Interviewer: The starting design is an antibody Fv against a phage tail protein from Pseudomonadota.

The target sequence is: MAIINNIRTVSVPSIGKLPLGDKPGTFTPSGIKREHKAGRLAEDGGHTETSVPAKLELSINLLGGVDILAINAVDNEDVTVRLADGHVHLMSQAFVTEPIPVGDGEGKITIMANTSEQIS

The starting design is: VH: EVQLVESGAEVKKPGSSVKVSCKASGDTSRNYRISWVRQAPGQGLEWMGGILRKIGKPNYAQKFQGRVTITADESTSTAYMELSSLRSEDTAVYYCARRPTITYSSSDGYIGTGVWGQGTTVTVSS VL: QSALTQPASVSGSLGQSVTISCTGSSSDFGDGYDLSWYQQHPGKAPNLMIYDDLRGSGVSNRFSGSKSGNTASLTISGLQAEDEADYYCSSRYWSGPWVFGGGTKLTVL

Co-folded model of the target and the binder:
Amino acid sequence: MAIINNIRTVSVPSIGKLPLGDKPGTFTPSGIKREHKAGRLAEDGGHTETSVPAKLELSINLLGGVDILAINAVDNEDVTVRLADGHVHLMSQAFVTEPIPVGDGEGKITIMANTSEQIS
Amino acid sequence: EVQLVESGAEVKKPGSSVKVSCKASGDTSRNYRISWVRQAPGQGLEWMGGILRKIGKPNYAQKFQGRVTITADESTSTAYMELSSLRSEDTAVYYCARRPTITYSSSDGYIGTGVWGQGTTVTVSS
Amino acid sequence: QSALTQPASVSGSLGQSVTISCTGSSSDFGDGYDLSWYQQHPGKAPNLMIYDDLRGSGVSNRFSGSKSGNTASLTISGLQAEDEADYYCSSRYWSGPWVFGGGTKLTVL
Repeated sequence: MAIINNIRTVSVPSIGKLPLGDKPGTFTPSGIKREHKAGRLAEDGGHTETSVPAKLELSINLLGGVDILAINAVDNEDVTVRLADGHVHLMSQAFVTEPIPVGDGEGKITIMANTSEQIS
Repeated sequence: EVQLVESGAEVKKPGSSVKVSCKASGDTSRNYRISWVRQAPGQGLEWMGGILRKIGKPNYAQKFQGRVTITADESTSTAYMELSSLRSEDTAVYYCARRPTITYSSSDGYIGTGVWGQGTTVTVSS
Repeated sequence: QSALTQPASVSGSLGQSVTISCTGSSSDFGDGYDLSWYQQHPGKAPNLMIYDDLRGSGVSNRFSGSKSGNTASLTISGLQAEDEADYYCSSRYWSGPWVFGGGTKLTVL
């Protein structure tokens, strides 16, 4: 699983493009984590698989008048992540995991989806 | 495919109110923002306000603050715009529109998808 | 920025290209702003032609959008008679006000 740190834009349909500036954060695409099972080959079977959800960890610039309730209401939205190299990822039915803290002009948000897909 | 269908045309007297509906069909499970935009005869597009469906919190253009009320009924996937104290200059076509989204088409690649209602003509005359 | 400035009219001949400009403040096209272009034929609802740098659904590749500094541009190549319409640019920051340009009437000669 690669951590991607060249995010150019993040688009959330309910609120538009997030104001990320030059240091937006990281994106981890969804996938399958495979671990080799220790022990005997015959009875142990090869490996175990765990689904890994897509995760987007962002620092956003919260301007005065930003509606925190709108951010915290992000649920079941198809979020688009565009990278500086031109690649694009779609996070299907994404949601914000925790309410954003108020007060310092910069907020950290985490957006997750069960699946993501590179679509360019 | 999401579609927006607005209520029918209205003729109103000055000083009265009008309430226009905008019903969404298709994929109504997603959170989205519905905006109201009007267009007087021969004039440009003018944003009035909008609402984020799931939280029901409206925002309004300053020009219409105090005269417009925007609401949503999640159970029927319908947004409403009510404009009070009508004047002749409120004669216009009133549109609802959903904020654009980005979708992928195997034939076209990335595209923007925007949805507008058909428009509701409101005529204010004595 | 309270307004986006467009020329009132633009004309071009069949088969040629035209560019419609949309000028705003330094913030109108900056980080966190959505840029959109709409086409409107008489008696019809507006139709999304360009969202940022992406074409709208069903929109011909003759249409493209760009921006540089405080100016956004809609370019239409290979002009056809059906392109004669009104064109609006718009800008929106986050969940704030949705700002439209005054509109440009395109005449195809």

How does it sit?

Designer: The structures and binding effects here are all computed, not measured. Numbering runs sequentially along each chain; H: and L: mark the antibody's heavy and light chains, and target residues have no prefix. In CDR-L3, L:W94 lies against a hydrophobic patch of I15, P19, I60, V66 and I71. CDR-H3 reaches across P13, T80, V88 and I119, with H:R99 hydrogen-bonding to the I15 backbone. Salt bridges engage K17, D78 and R82.

Interviewer: The first candidate combines L:D34->Q and L:D52->Q. L:D34 in CDR-L1 hydrogen-bonds to the K17 backbone, and L:D52 in CDR-L2 pairs with its charge. What happens?

Designer: Predicted affinity falls, so the start remains the parent sequence. The candidate cannot be placed reliably, leaving its contacts unknown. Removing negative charge around a lysine is a plausible cause, but neither mutation is isolated.

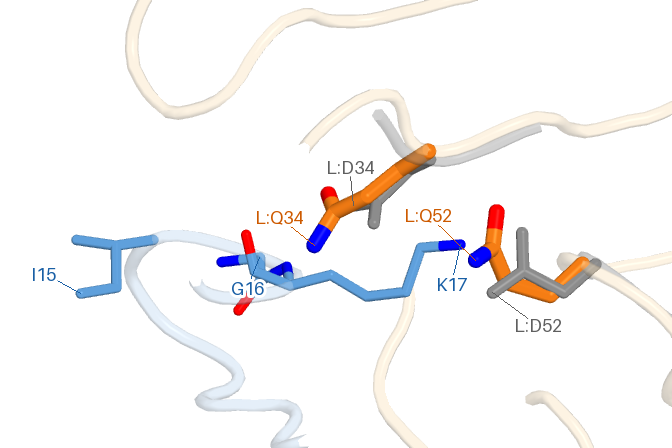
L:D34->Q and L:D52->Q are overlaid on the parent's pose near I15, G16 and K17, with old side chains gray, new ones orange and target residues blue. Only one of the repeated predictions is pictured each time, with dashes for its possible hydrogen bonds; the text follows the consensus of the predictions, so the two can differ.

Interviewer: H:K57 in CDR-H2 only grazes D67. What does H:K57->T do?

Designer: Computed binding stays about level, and lysine is retained. Threonine finds no lasting partner and H:N31 leaves E77, suggesting that both contacts are marginal.

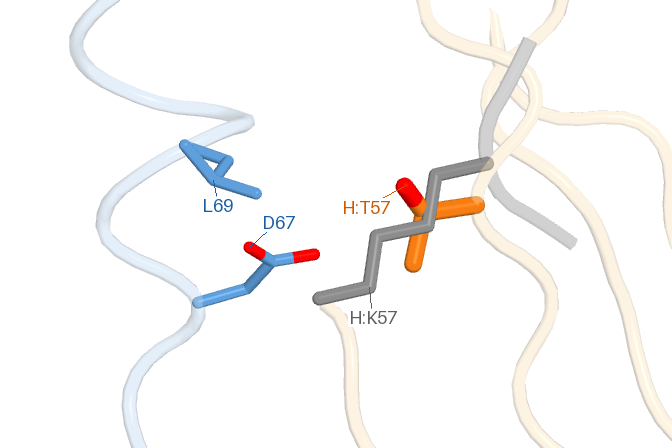
H:K57->T is shown beside target D67 and L69.

Interviewer: In CDR-L3, L:W94 covers the hydrophobic patch while L:S95 brushes I15 and D67. How about L:W94->F with L:S95->L?

Designer: Predicted affinity rises sharply, and this becomes the parent sequence. Phenylalanine keeps I15, P19, V66 and I71, while leucine settles against I15. H:L52 gains I15 and H:R99 gains G16, although heavy-chain contacts with L69, E77 and T80 disappear. Better burial of I15 may explain the gain, which belongs to the pair.

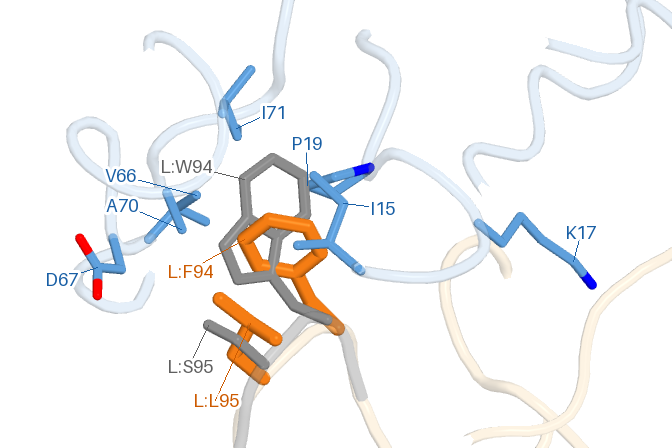
L:W94->F and L:S95->L appear with target I15, P19, V66 and I71.

Interviewer: What about H:R33->A in CDR-H1, where arginine just reaches S14?

Designer: It is a better predicted binder and is carried forward. The alanine backbone hydrogen-bonds to the S14 backbone, so shedding the long side chain probably lets the main chains approach.

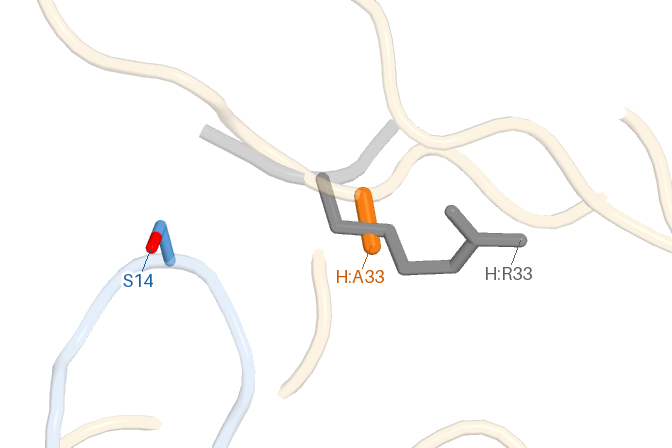
H:R33->A is shown next to target S14.

Interviewer: H:I55 in CDR-H2 rests on A73. How does H:I55->N fare?

Designer: Computed binding goes down, so isoleucine stays. Asparagine makes no stable contact, probably because a polar amide suits this nonpolar helix surface poorly. L:D31 also loses its salt bridge to R8.

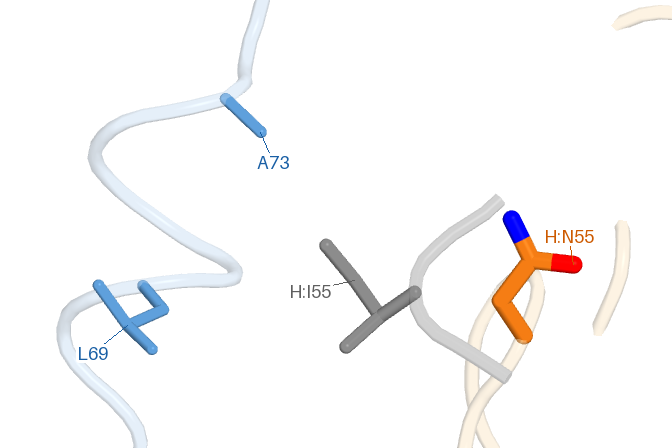
H:I55->N appears with target L69 and A73.

Interviewer: H:I102 in CDR-H3 skims S11 and T80, and framework residue L:Y51 skims K17. What follows from H:I102->Y plus L:Y51->W?

Designer: The pair gives a poorer predicted binder and is dropped. The new tyrosine only brushes S11, T80 and R82, and tryptophan has no steady partner. The H:A33 hydrogen bond disappears, H:Y104 leaves I119 and H:Y110 leaves T80. Either larger ring could be displacing its neighbors.

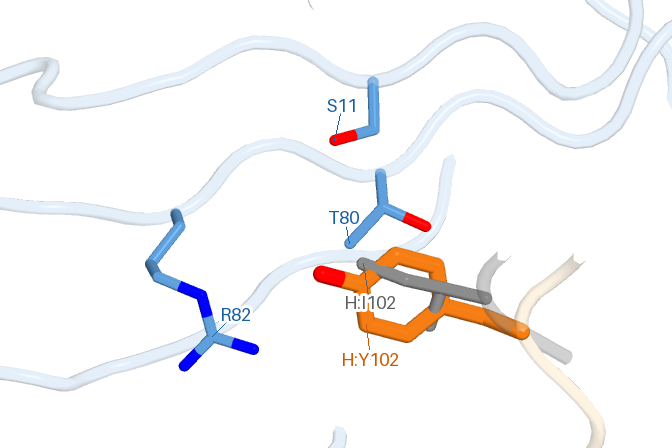
H:I102->Y is drawn with target S11, T80 and R82.

Interviewer: H:R30 in CDR-H1 forms a salt bridge with D78. And with H:R30->M?

Designer: Predicted affinity hardly moves, and the parent sequence stands. Methionine makes no lasting contact, while H:I102 regains T80. That salt bridge seems to contribute little.

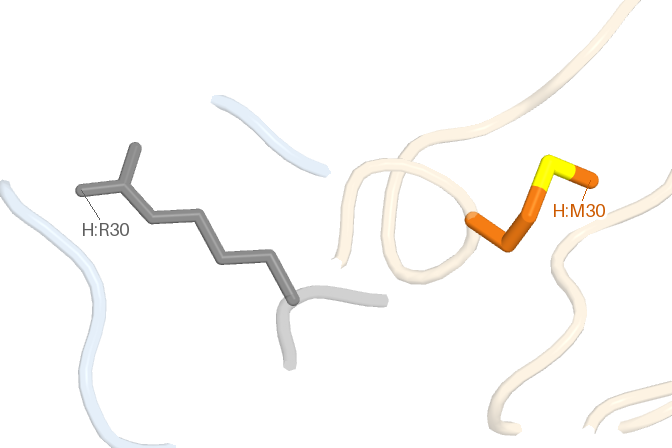
H:R30->M is shown with the parent overlaid on the candidate's pose, with no target residue close enough to draw.

Interviewer: What does H:I102->P do to that light contact with S11 and T80?

Designer: Computed binding goes up, and proline joins the parent sequence. It sits against S11, and H:Y104 gains L90, though the H:A33 hydrogen bond is lost. Proline restricts the backbone and may hold CDR-H3 in a shape that fits these strands.

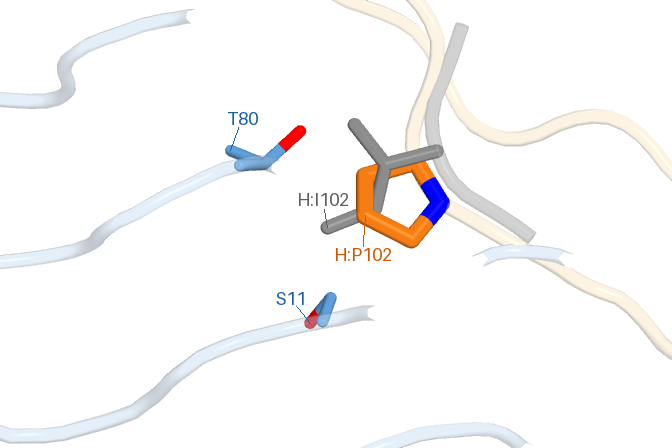
H:I102->P appears beside target S11 and T80.

Interviewer: Along that loop, H:Y104 now lies on L90 and I119. What about H:Y104->V?

Designer: It is an equivalent predicted binder, so tyrosine remains. Valine reaches both residues, suggesting that a smaller hydrophobic group is enough.

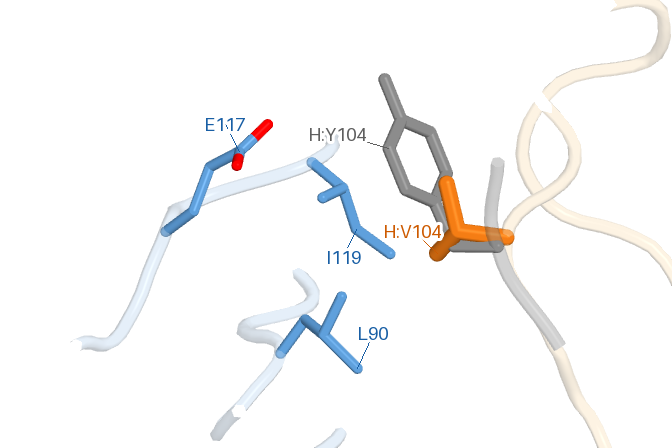
H:Y104->V is shown with target L90, E117 and I119.

Interviewer: In the current parent sequence, H:K57 has a salt bridge to D67. How does H:K57->L compare?

Designer: Computed binding is essentially unchanged, and the mutation is left out. Leucine grazes V66, while L:F94 trades V66 for D67. As with threonine, the charge looks dispensable.

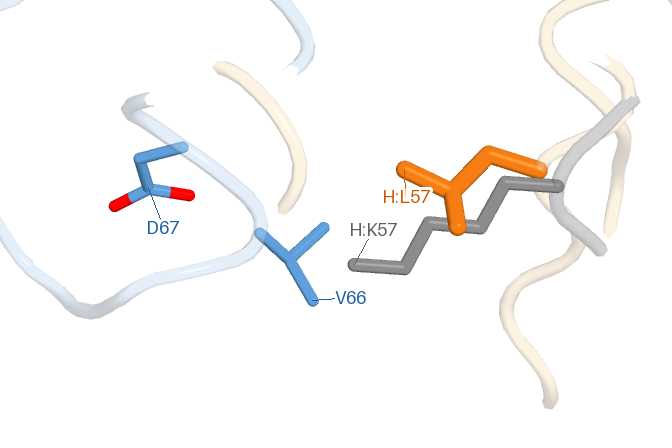
H:K57->L is drawn near target V66 and D67.

Interviewer: H:T101 in CDR-H3 leans on P13. Does H:T101->S change anything?

Designer: Predicted affinity holds steady, and threonine stays. Serine still meets P13, so the extra methyl group apparently adds little.

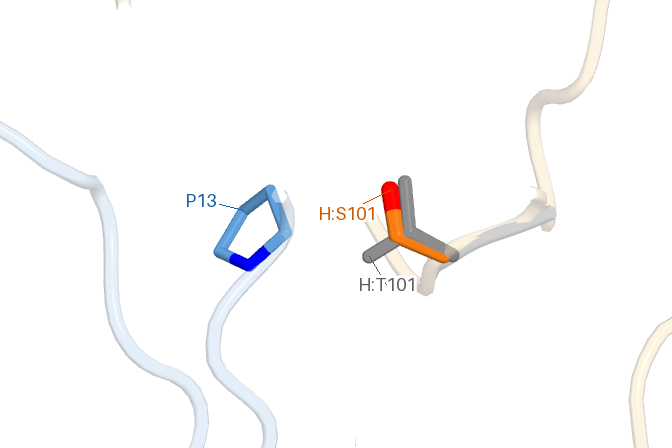
H:T101->S appears beside target P13.

Interviewer: L:F94 contacts I15, P19, V66 and I71. What happens with L:F94->D?

Designer: Computed binding is about the same, and phenylalanine is kept. Aspartate retains V66 and hydrogen-bonds to the D67 backbone. L:D31 gains P19 and a hydrogen bond to the backbone of target L20, and L:D34 bonds to the K17 backbone. These may offset the lost ring contacts and the heavy chain's loss of A70 and G16.

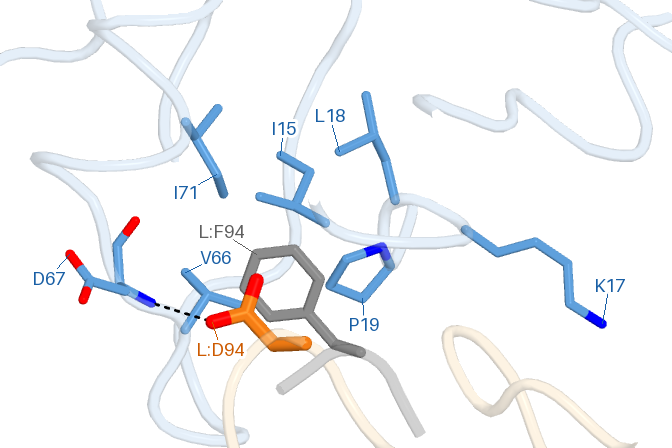
L:F94->D is shown among target I15, P19, V66, D67 and I71.

Interviewer: Take H:T101->L with L:Y33->M. The threonine touches P13, and the CDR-L1 tyrosine bonds to K17 through its own backbone. What results?

Designer: Predicted affinity falls steeply, and neither is kept. Both contacts survive, but H:P102 leaves S11 and H:Y110 leaves T80 and V88. Since serine is tolerated, leucine's bulk may be shifting CDR-H3, though losing the tyrosine ring could also be responsible.

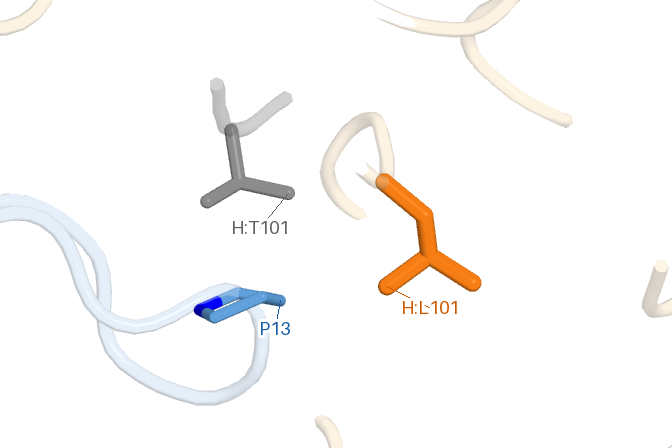
H:T101->L is shown at target P13, with the parent overlaid on the candidate's pose.

Interviewer: Framework L:Y51 lightly contacts S11 and K17. How about L:Y51->E?

Designer: That is a much poorer predicted binder, so tyrosine stays. Glutamate finds no stable partner, even with K17 nearby. L:D34 gains a bond to the K17 backbone, but H:L52 leaves I15, H:R99 loses its hydrogen bond there, and H:P102 leaves S11. The tyrosine may support the surrounding loops.

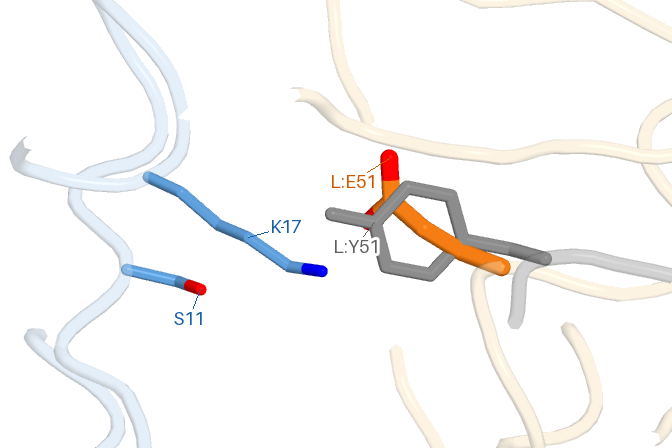
L:Y51->E appears with target S11 and K17.

Interviewer: Back where L:F94 meets I15, P19, V66 and I71, what does L:F94->L do?

Designer: Computed binding goes down a long way, and the parent sequence stands. Leucine holds only P19 and V66. H:L52 also loses I15, H:K57 loses D67 and H:P102 loses S11, despite new heavy-chain contacts with A73, D78 and L90. Leucine seemingly offers neither the ring's reach nor aspartate's compensating hydrogen bonds.

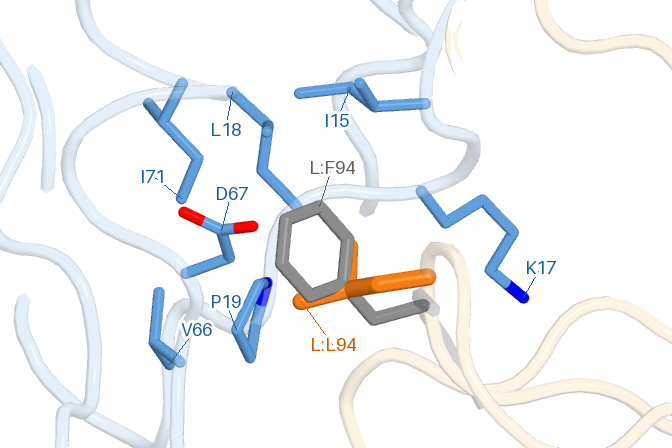
L:F94->L is drawn among target I15, P19, V66 and I71.

Interviewer: H:K54 in CDR-H2 brushes A73 and D75. And H:K54->F?

Designer: There is little change in predicted affinity, so lysine remains. The ring makes no persistent contact, while H:I55 gains A73 and H:L52 loses A70. This position appears peripheral.

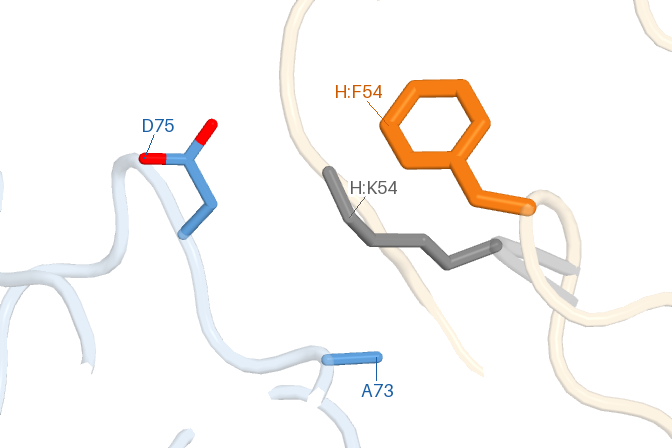
H:K54->F is shown near target A73 and D75.

Interviewer: L:D53 in CDR-L2 forms a salt bridge with R82. What about L:D53->L?

Designer: The candidate is a comparable predicted binder and is not adopted. Leucine does not engage the target. Perhaps the bridge only just repays the cost of taking its charges out of water.

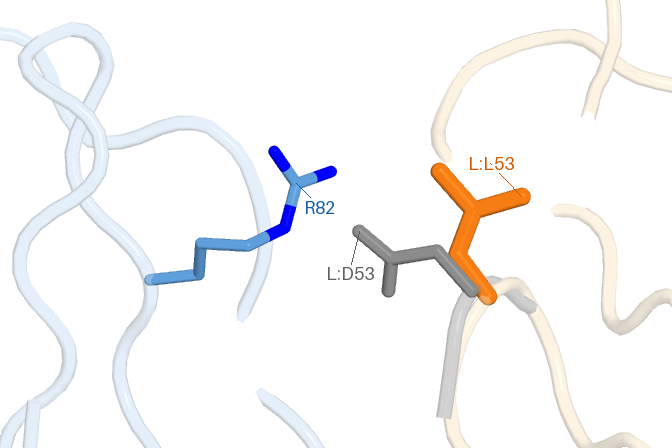
L:D53->L appears beside target R82.

Interviewer: Which design comes out best overall?

Designer: The one carrying H:R33->A, H:I102->P, L:W94->F and L:S95->L. It is a far better predicted binder than the start, with a confidently modeled interface.

Its sequence is: VH: EVQLVESGAEVKKPGSSVKVSCKASGDTSRNYAISWVRQAPGQGLEWMGGILRKIGKPNYAQKFQGRVTITADESTSTAYMELSSLRSEDTAVYYCARRPTPTYSSSDGYIGTGVWGQGTTVTVSS VL: QSALTQPASVSGSLGQSVTISCTGSSSDFGDGYDLSWYQQHPGKAPNLMIYDDLRGSGVSNRFSGSKSGNTASLTISGLQAEDEADYYCSSRYFLGPWVFGGGTKLTVL

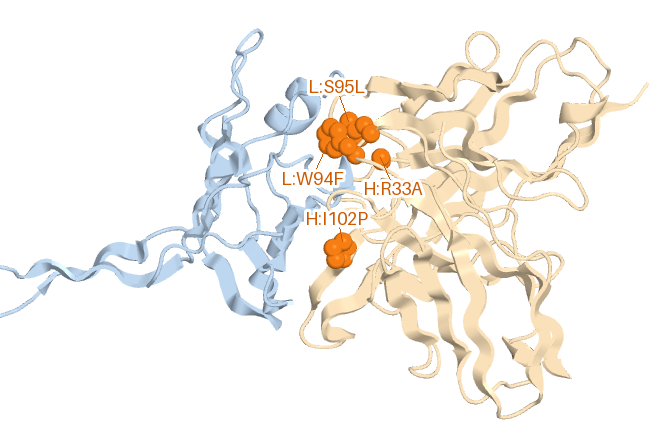
The final complex shows the target in pale blue and the binder in pale orange, with side chains that differ from the start as orange spheres.

Interviewer: So what does this target want from a binder?

Designer: The predictions favor covering the patch of I15, P19, V66 and I71 with L:F94 and L:L95, supported by H:L52 and H:R99. Aspartate can stand in for L:F94 through different contacts, but leucine cannot, so hydrophobicity alone is not enough. They also favor small H:A33 near S14, rigid H:P102 against S11, nonpolar H:I55 on the helix, a small side chain at H:101 and a hydrophobic one at H:104.

The salt bridges to D67, D78 and R82 each look optional. The predictions argue against asparagine at H:55 and glutamate in place of L:Y51, however slight that tyrosine's direct contact. With less certainty, because the mutations come in pairs, they favor keeping the aspartates around K17 and the tyrosine at L:33, and avoiding extra bulk at H:101, H:102 and L:51.